# A nanobody against a Lactobacillaceae acetyl-CoA carboxylase

The starting design was a nanobody (VHH) modelled on a largely helical surface of acetyl-CoA carboxylase from Lactobacillaceae, possibly a single domain of it. Every structure and every verdict on binding here was computed, not measured.

Target: MNSDFRIIIQRIEKYFTRRRDTEYYLQVVNDQYDETYNFFINIRPRNQRMHSIPLHTVENYRLSYLEKLINKIMEQYQFSITYDGFVGLRWPMNQELIQKRRHKDE

Starting design: QWQLVESGGGLVQAGGSLRLSCTASGFAIGSYLTGWYRQTAGNEREWVAFITVLGLIAYADSVKGRFTISRDNAKNTVYLQMNSLKPEDTAVYYCATEDPDDPDKLSWGQGTPVTVSS

In silico complex, binder last:
Amino acid sequence: MNSDFRIIIQRIEKYFTRRRDTEYYLQVVNDQYDETYNFFINIRPRNQRMHSIPLHTVENYRLSYLEKLINKIMEQYQFSITYDGFVGLRWPMNQELIQKRRHKDE
Amino acid sequence: QWQLVESGGGLVQAGGSLRLSCTASGFAIGSYLTGWYRQTAGNEREWVAFITVLGLIAYADSVKGRFTISRDNAKNTVYLQMNSLKPEDTAVYYCATEDPDDPDKLSWGQGTPVTVSS
């Protein structure tokens, strides 16, 4: 939890300037090949393309570790978070699906 | 010269309080993320708390509600106020900042021992 959390917060602070005309959200990518969790901040100023900025690569490849890390980040920031590469996986502690469907009523 | 010096450690009874200080020399402590860590024999250093350049504060779950980190830029010092101390808080406490050459790494002080007796 130590260096991963610190580094992510340091880099969020650099890019999350809280501009009201700008959307910010986190993206977490499960890289199953490298066995890493890759963190990005996505920034979309009004009328501009989204910019994805890499924050950190987490090498501790355990969902229980990632769940604790995400919970700590969520204590500090009210980000929306998107998850990619987690289809069918559940958080170990709360048993909820990690990657939620966008719309189920098609 | 770039230095961090911890002080304020000692022996205290359970339920007591201590205030640790981390004073920087050679740089402005407010320009870097600064944190407190602790270590028991045979274990890795455990993160306790940090304060960022912009003043964001975070705590480990084990100390939340009992410990308070703060910064006084005029004294170039970061504090850890430890209240409601428990025997499991016994450790050597270290102050650390972002390393100026690699912000993904930390630059460490020498440590100050804290013993909490039951």

Residues are numbered sequentially along each chain, without an antibody scheme. The binder's CDR2 lay across target Phe5, Arg6, Ile9 and Glu13 and reached a second patch at Lys72, Gln76 and Tyr77. CDR3 met target Arg6, Ile7, Gln10 and Arg11, and CDR1 also touched Arg6. In the framework, Trp47 rested on target Asn2, Phe5 and Lys72, while Asp61 and Lys64 formed salt bridges with target Lys72 and Glu75, respectively. All mutations were made in the binder, each on the incumbent, the best design up to that point.

(1) The first design changed threonine 52 to glycine in CDR2. The threonine had lain against target Glu13 and hydrogen-bonded to it. Predicted affinity was far lower, and no reliable pose emerged. Removing the side chain probably cost both the packing and the bond.

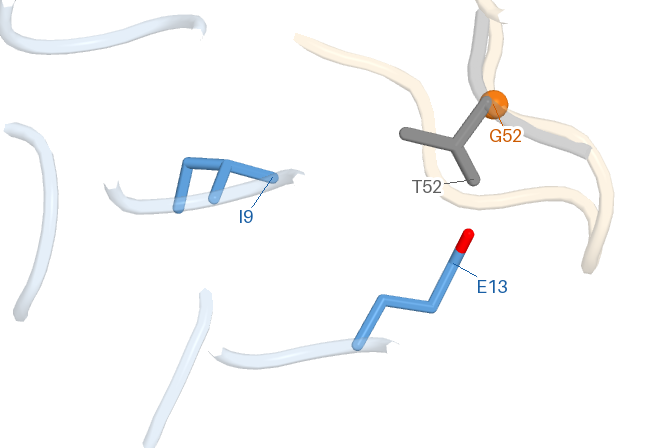
Threonine 52 to glycine, overlaid on the earlier pose near target Ile9 and Glu13, with the old residue gray, the new one orange and target residues blue. Each close-up shows one of several predicted models, with close polar atoms joined by dashes; a bond that most other predictions lack is treated as absent in the text.

(2) Phenylalanine 50, a CDR2 residue nestled against target Phe5, Arg6 and Ile9, was changed to tyrosine. The design came out far behind in the prediction and could not be placed with confidence. The added hydroxyl may have been hard to accommodate among largely nonpolar contacts.

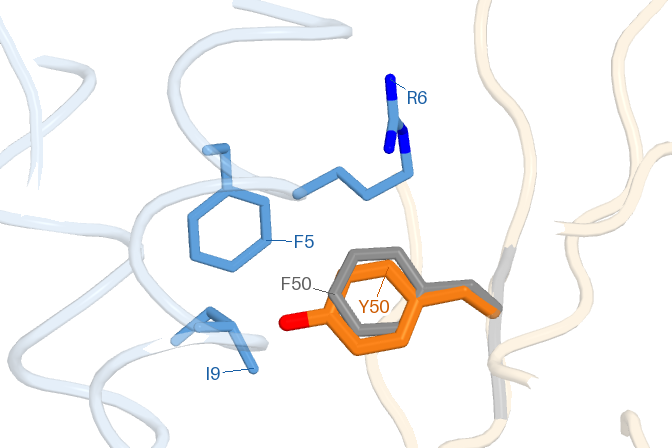
Phenylalanine 50 to tyrosine, overlaid on the earlier pose, with target Phe5, Arg6 and Ile9.

(3) Mutating tyrosine 59 to proline altered a CDR2 residue whose backbone hydrogen-bonded to target Lys72. This was predicted to impair binding, and the pose became uncertain. Proline may have distorted the backbone, or the tyrosine ring may have been needed for local support.

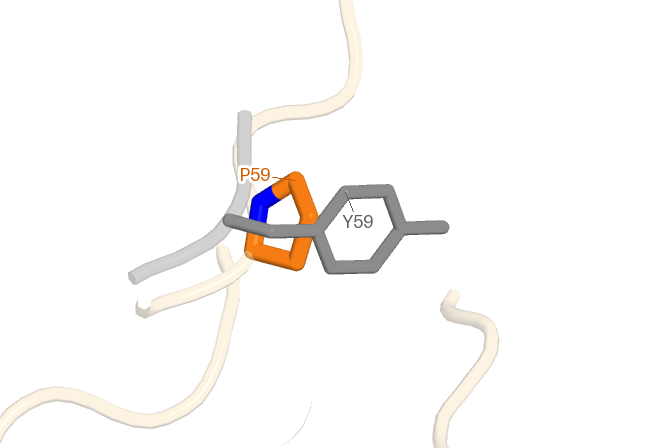
Tyrosine 59 to proline, with no target residue near enough to draw.

(4) Leucine 56 of CDR2, which touched target Ile9, Gln76 and Tyr77, was changed to arginine. Predicted affinity was higher, and this design became the incumbent. Arg56 still lay against Gln76 and Tyr77 but now hydrogen-bonded to both, including the Gln76 backbone. A long side chain tipped with donors apparently suited this polar patch, enough to outweigh the nearby positive charge of target Arg18.

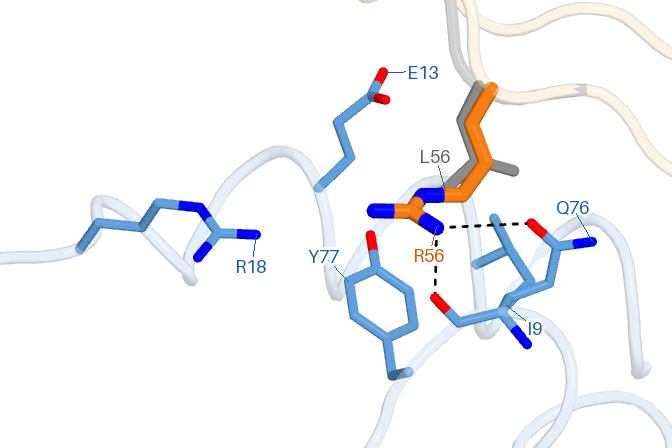
Leucine 56 to arginine, with target Ile9, Glu13, Arg18, Gln76 and Tyr77.

(5) Two mutations came together: leucine 54 to lysine in CDR2 and aspartate 104 to glutamate in CDR3. Leu54 had met target Glu13 through packing and a backbone hydrogen bond. Asp104 had touched target Ile7, formed a salt bridge with Arg11 and bonded to Arg6 through its backbone. The pair came out ahead in the prediction, and both were carried forward. Lys54 hydrogen-bonded to the Glu13 backbone, while Glu104 kept the aspartate's contacts and also leaned on Arg11. The backbone of binder Pro103 gained a bond to target Arg6 and lost one to Gln10. Longer reach may have helped, but neither mutation can be credited alone.

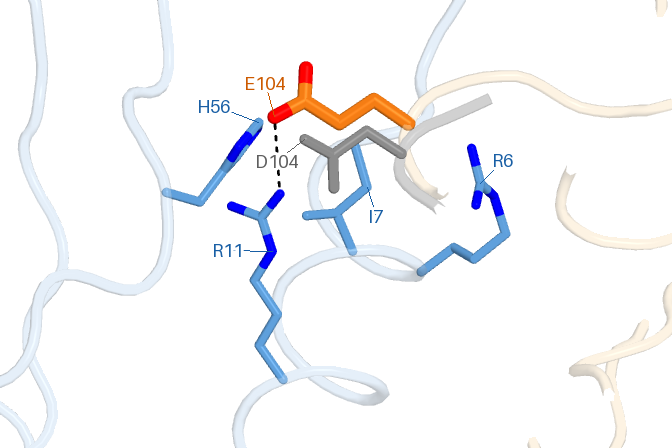
Aspartate 104 to glutamate, with target Arg6, Ile7, Arg11 and His56.

(6) Changing phenylalanine 50 to isoleucine replaced the ring that met target Phe5, Arg6 and Ile9. The mutation was predicted to impair binding severely, leaving no dependable pose. Hydrophobicity alone seemed insufficient, perhaps because a smaller, branched side chain could not cover the same surface.

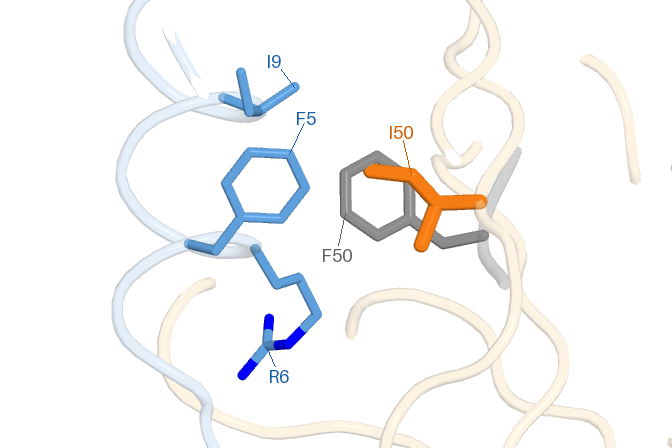
Phenylalanine 50 to isoleucine, with target Phe5, Arg6 and Ile9.

(7) Tyrosine 59, with its backbone bond to target Lys72, was next changed to glutamate. Predicted affinity was lower. The bond survived, and binder Arg56 moved back near the like charge of target Arg18. These contacts explain little, although the proline and glutamate results together suggest a supporting role for the tyrosine side chain.

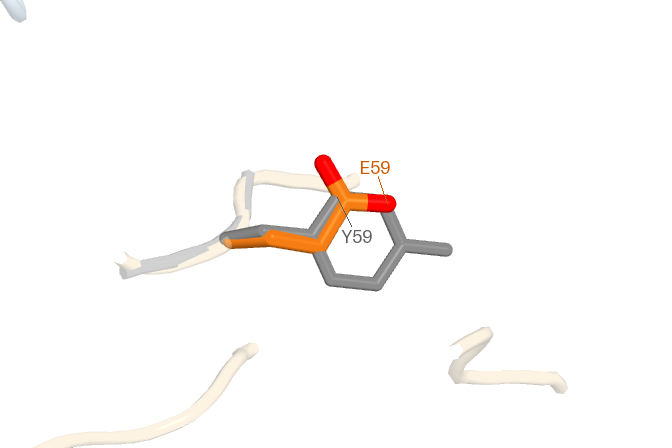
Tyrosine 59 to glutamate, with no target residue within drawing range.

(8) Valine 53 of CDR2, which only grazed target Glu13, was mutated to histidine. The design fell far behind in the prediction. Histidine made equally little contact, and binder Arg56 again approached target Arg18. The contacts do not account for so large a loss.

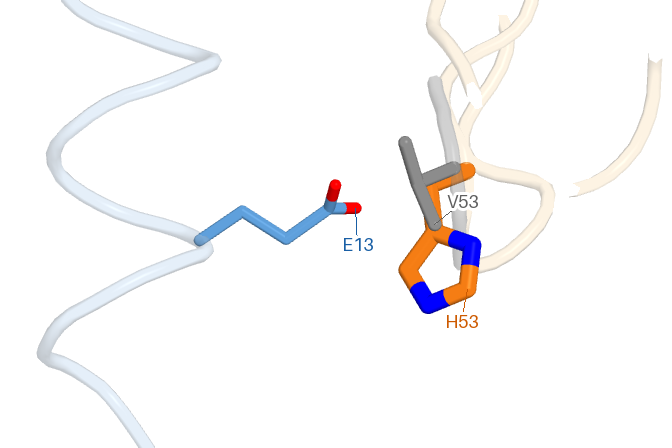
Valine 53 to histidine, beside target Glu13.

(9) In CDR3, glutamate 98 to serine replaced a residue that, in the incumbent, merely brushed target Arg6 and Gln10. The mutation was predicted to improve binding and was retained. Ser98 hydrogen-bonded to both residues and added a backbone bond to Gln10. Elsewhere, binder Asp101 gained a salt bridge with target Lys14, Pro103 a contact with target Ile7, and Lys54 a backbone bond to target Glu13, while Glu104 lost its backbone bond to Arg6. The small hydroxyl side chain probably let the loop settle more closely on the helix.

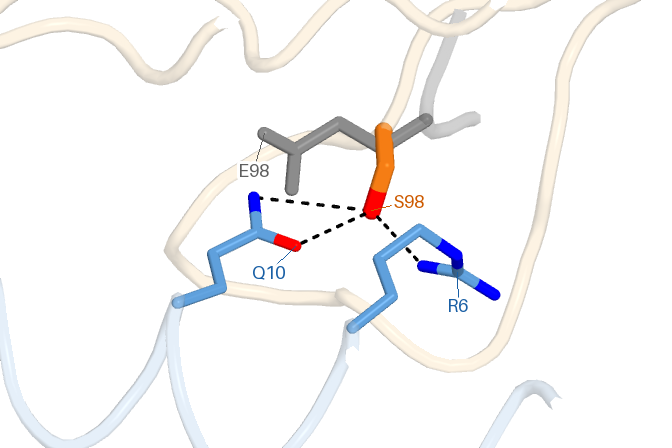
Glutamate 98 to serine, with target Arg6 and Gln10.

(10) Isoleucine 57 of CDR2, whose backbone bonded to target Gln76, was changed to leucine. Predicted affinity was essentially unchanged, so the incumbent stayed. The bond persisted, presumably because either isomer could present the same backbone.

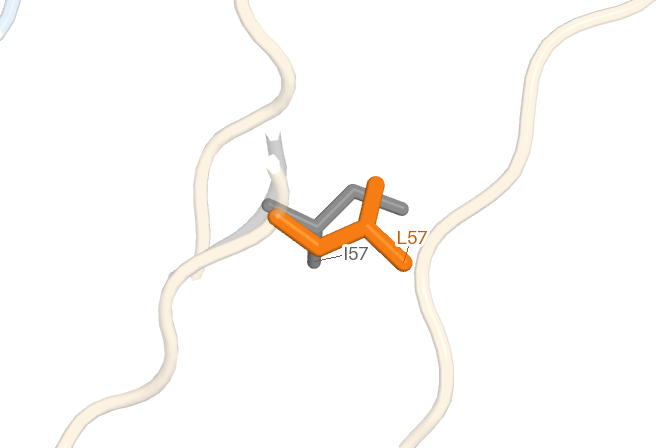
Isoleucine 57 to leucine, with no target residue close enough to show.

(11) Alanine 58 to asparagine altered a CDR2 residue whose methyl group sat against target Phe5. Predicted affinity dropped sharply, and the complex could not be modelled reliably. A larger, polar amide probably fitted poorly against the aromatic ring.

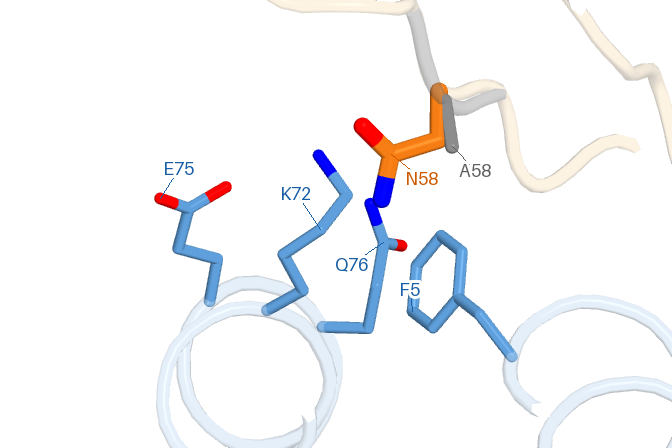
Alanine 58 to asparagine, overlaid on the earlier pose, with target Phe5, Lys72, Glu75 and Gln76.

(12) Threonine 52, still touching and hydrogen-bonding to target Glu13, was changed to asparagine. This design finished far behind in the prediction, without a trustworthy pose. Asparagine can also donate hydrogen bonds, so threonine's compact, branched shape probably mattered.

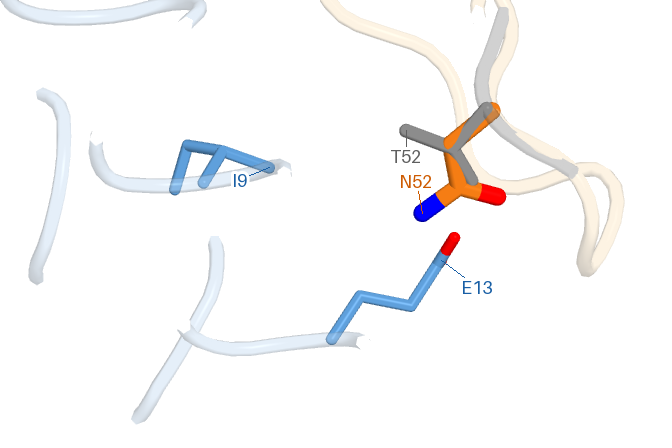
Threonine 52 to asparagine, overlaid on the earlier pose, with target Ile9 and Glu13.

(13) Proline 103 of CDR3 was mutated to histidine. The proline had rested on target Ile7, Gln10 and Arg11, with a backbone bond to Arg6. The change was predicted to impair binding greatly. Histidine kept that bond and the Gln10 contact but lost Ile7 and Arg11, and binder Ser98 lost its backbone bond to Gln10. Proline likely supplied both a snug fit and a stiffer loop.

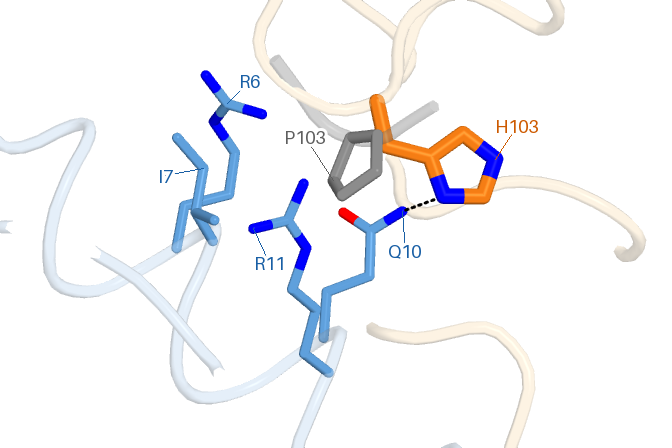
Proline 103 to histidine, with target Arg6, Ile7, Gln10 and Arg11.

(14) Phenylalanine 50 to tryptophan enlarged the ring facing target Phe5, Arg6 and Ile9. Predicted affinity was lower, though the loss was smaller than with tyrosine or isoleucine. Tryptophan kept those contacts, but binder Trp47 parted from target Lys72, and Arg56 lost packing and a hydrogen bond with target Gln76. The extra bulk may have nudged the binder off that second patch.

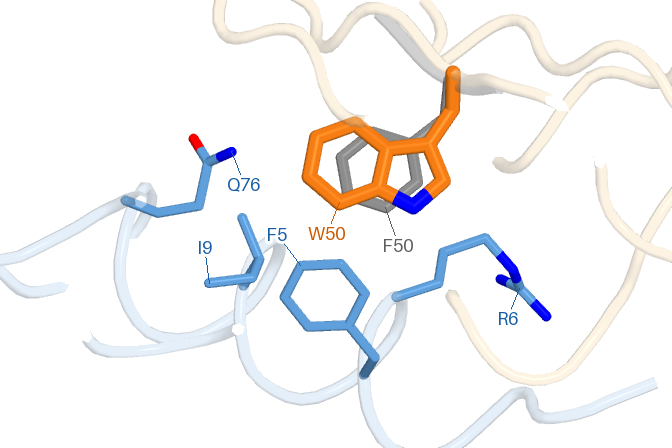
Phenylalanine 50 to tryptophan, with target Phe5, Arg6, Ile9 and Gln76.

(15) Leucine 33 of CDR1, lying against target Arg6 and Gln10, was changed to histidine. The design came out far behind in the prediction, and its placement was uncertain. Leucine probably matched the aliphatic stems of those side chains better than a polar ring could.

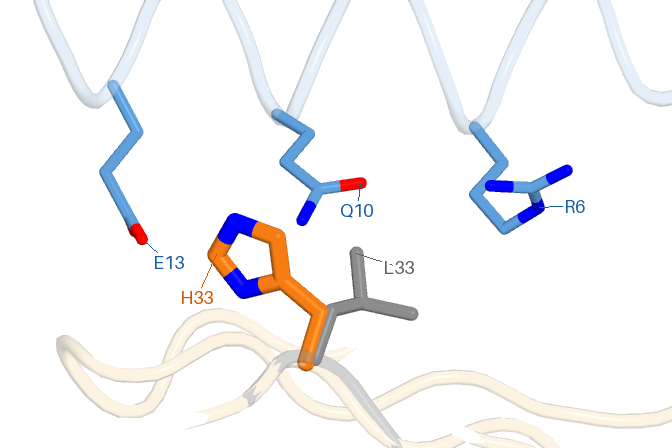
Leucine 33 to histidine, overlaid on the earlier pose, with target Arg6, Gln10 and Glu13.

(16) Arginine 56 to tyrosine replaced the side chain that touched and hydrogen-bonded to target Gln76 and Tyr77. This was predicted to impair binding. Tyrosine only skimmed target Glu13 and Gln76, suggesting that a rigid ring with one hydroxyl could not reproduce arginine's flexible reach and multiple donors.

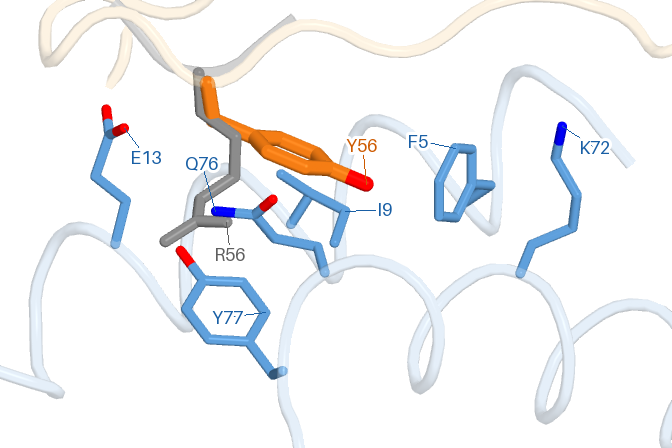
Arginine 56 to tyrosine, with target Phe5, Ile9, Glu13, Lys72, Gln76 and Tyr77.

(17) Threonine 52 to valine put a methyl in place of the hydroxyl that bonded to target Glu13. Predicted affinity was lower, though less drastically than with glycine or asparagine. Valine still touched Glu13 but made no hydrogen bond. Binder Asp101 also lost its salt bridge with target Lys14, and Pro103 its contact with target Ile7. Shape alone apparently preserved only part of threonine's contribution.

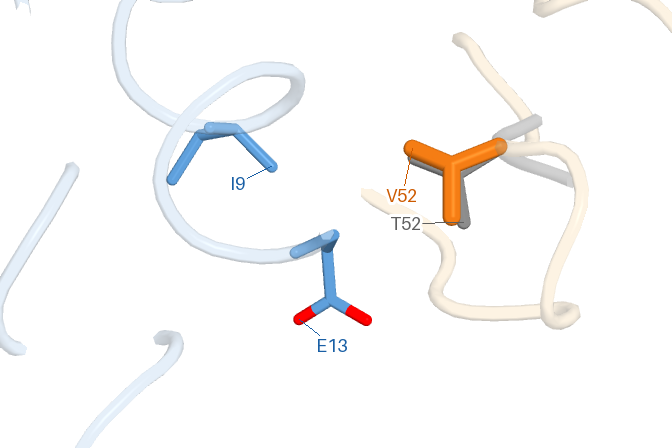
Threonine 52 to valine, with target Ile9 and Glu13.

The best design was the ninth, which combined leucine 54 to lysine, leucine 56 to arginine, glutamate 98 to serine and aspartate 104 to glutamate. It came out far ahead of the start in the prediction, with a confidently modelled interface.

Final design: QWQLVESGGGLVQAGGSLRLSCTASGFAIGSYLTGWYRQTAGNEREWVAFITVKGRIAYADSVKGRFTISRDNAKNTVYLQMNSLKPEDTAVYYCATSDPDDPEKLSWGQGTPVTVSS

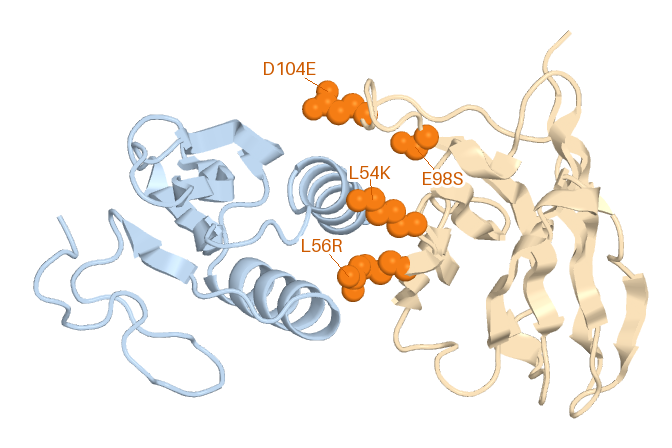
The whole final complex, with the target pale blue, the binder pale orange and the side chains that differ from the start as orange spheres.

Against this target, the predictions favor a closely fitted nonpolar core over target Phe5, Arg6 and Ile9, formed by binder Phe50, a small Ala58 and an aliphatic Leu33. Around it they favor well-placed polar groups: Thr52 for target Glu13, Arg56 for target Gln76 and Tyr77, and a small Ser98 for target Arg6 and Gln10. In CDR3 they favor proline at 103, flanked in the best design by acidic residues facing target Arg11 and Lys14. Binder Lys54 and Glu104 are supported only as a pair, and position 57 accepts isoleucine or leucine. The predictions disfavor added polarity or bulk in the core, loss of the ring at 50, loss of either hydroxyl or shape at 52, and the replacements tried for Val53 and Tyr59, even though those side chains make little direct contact.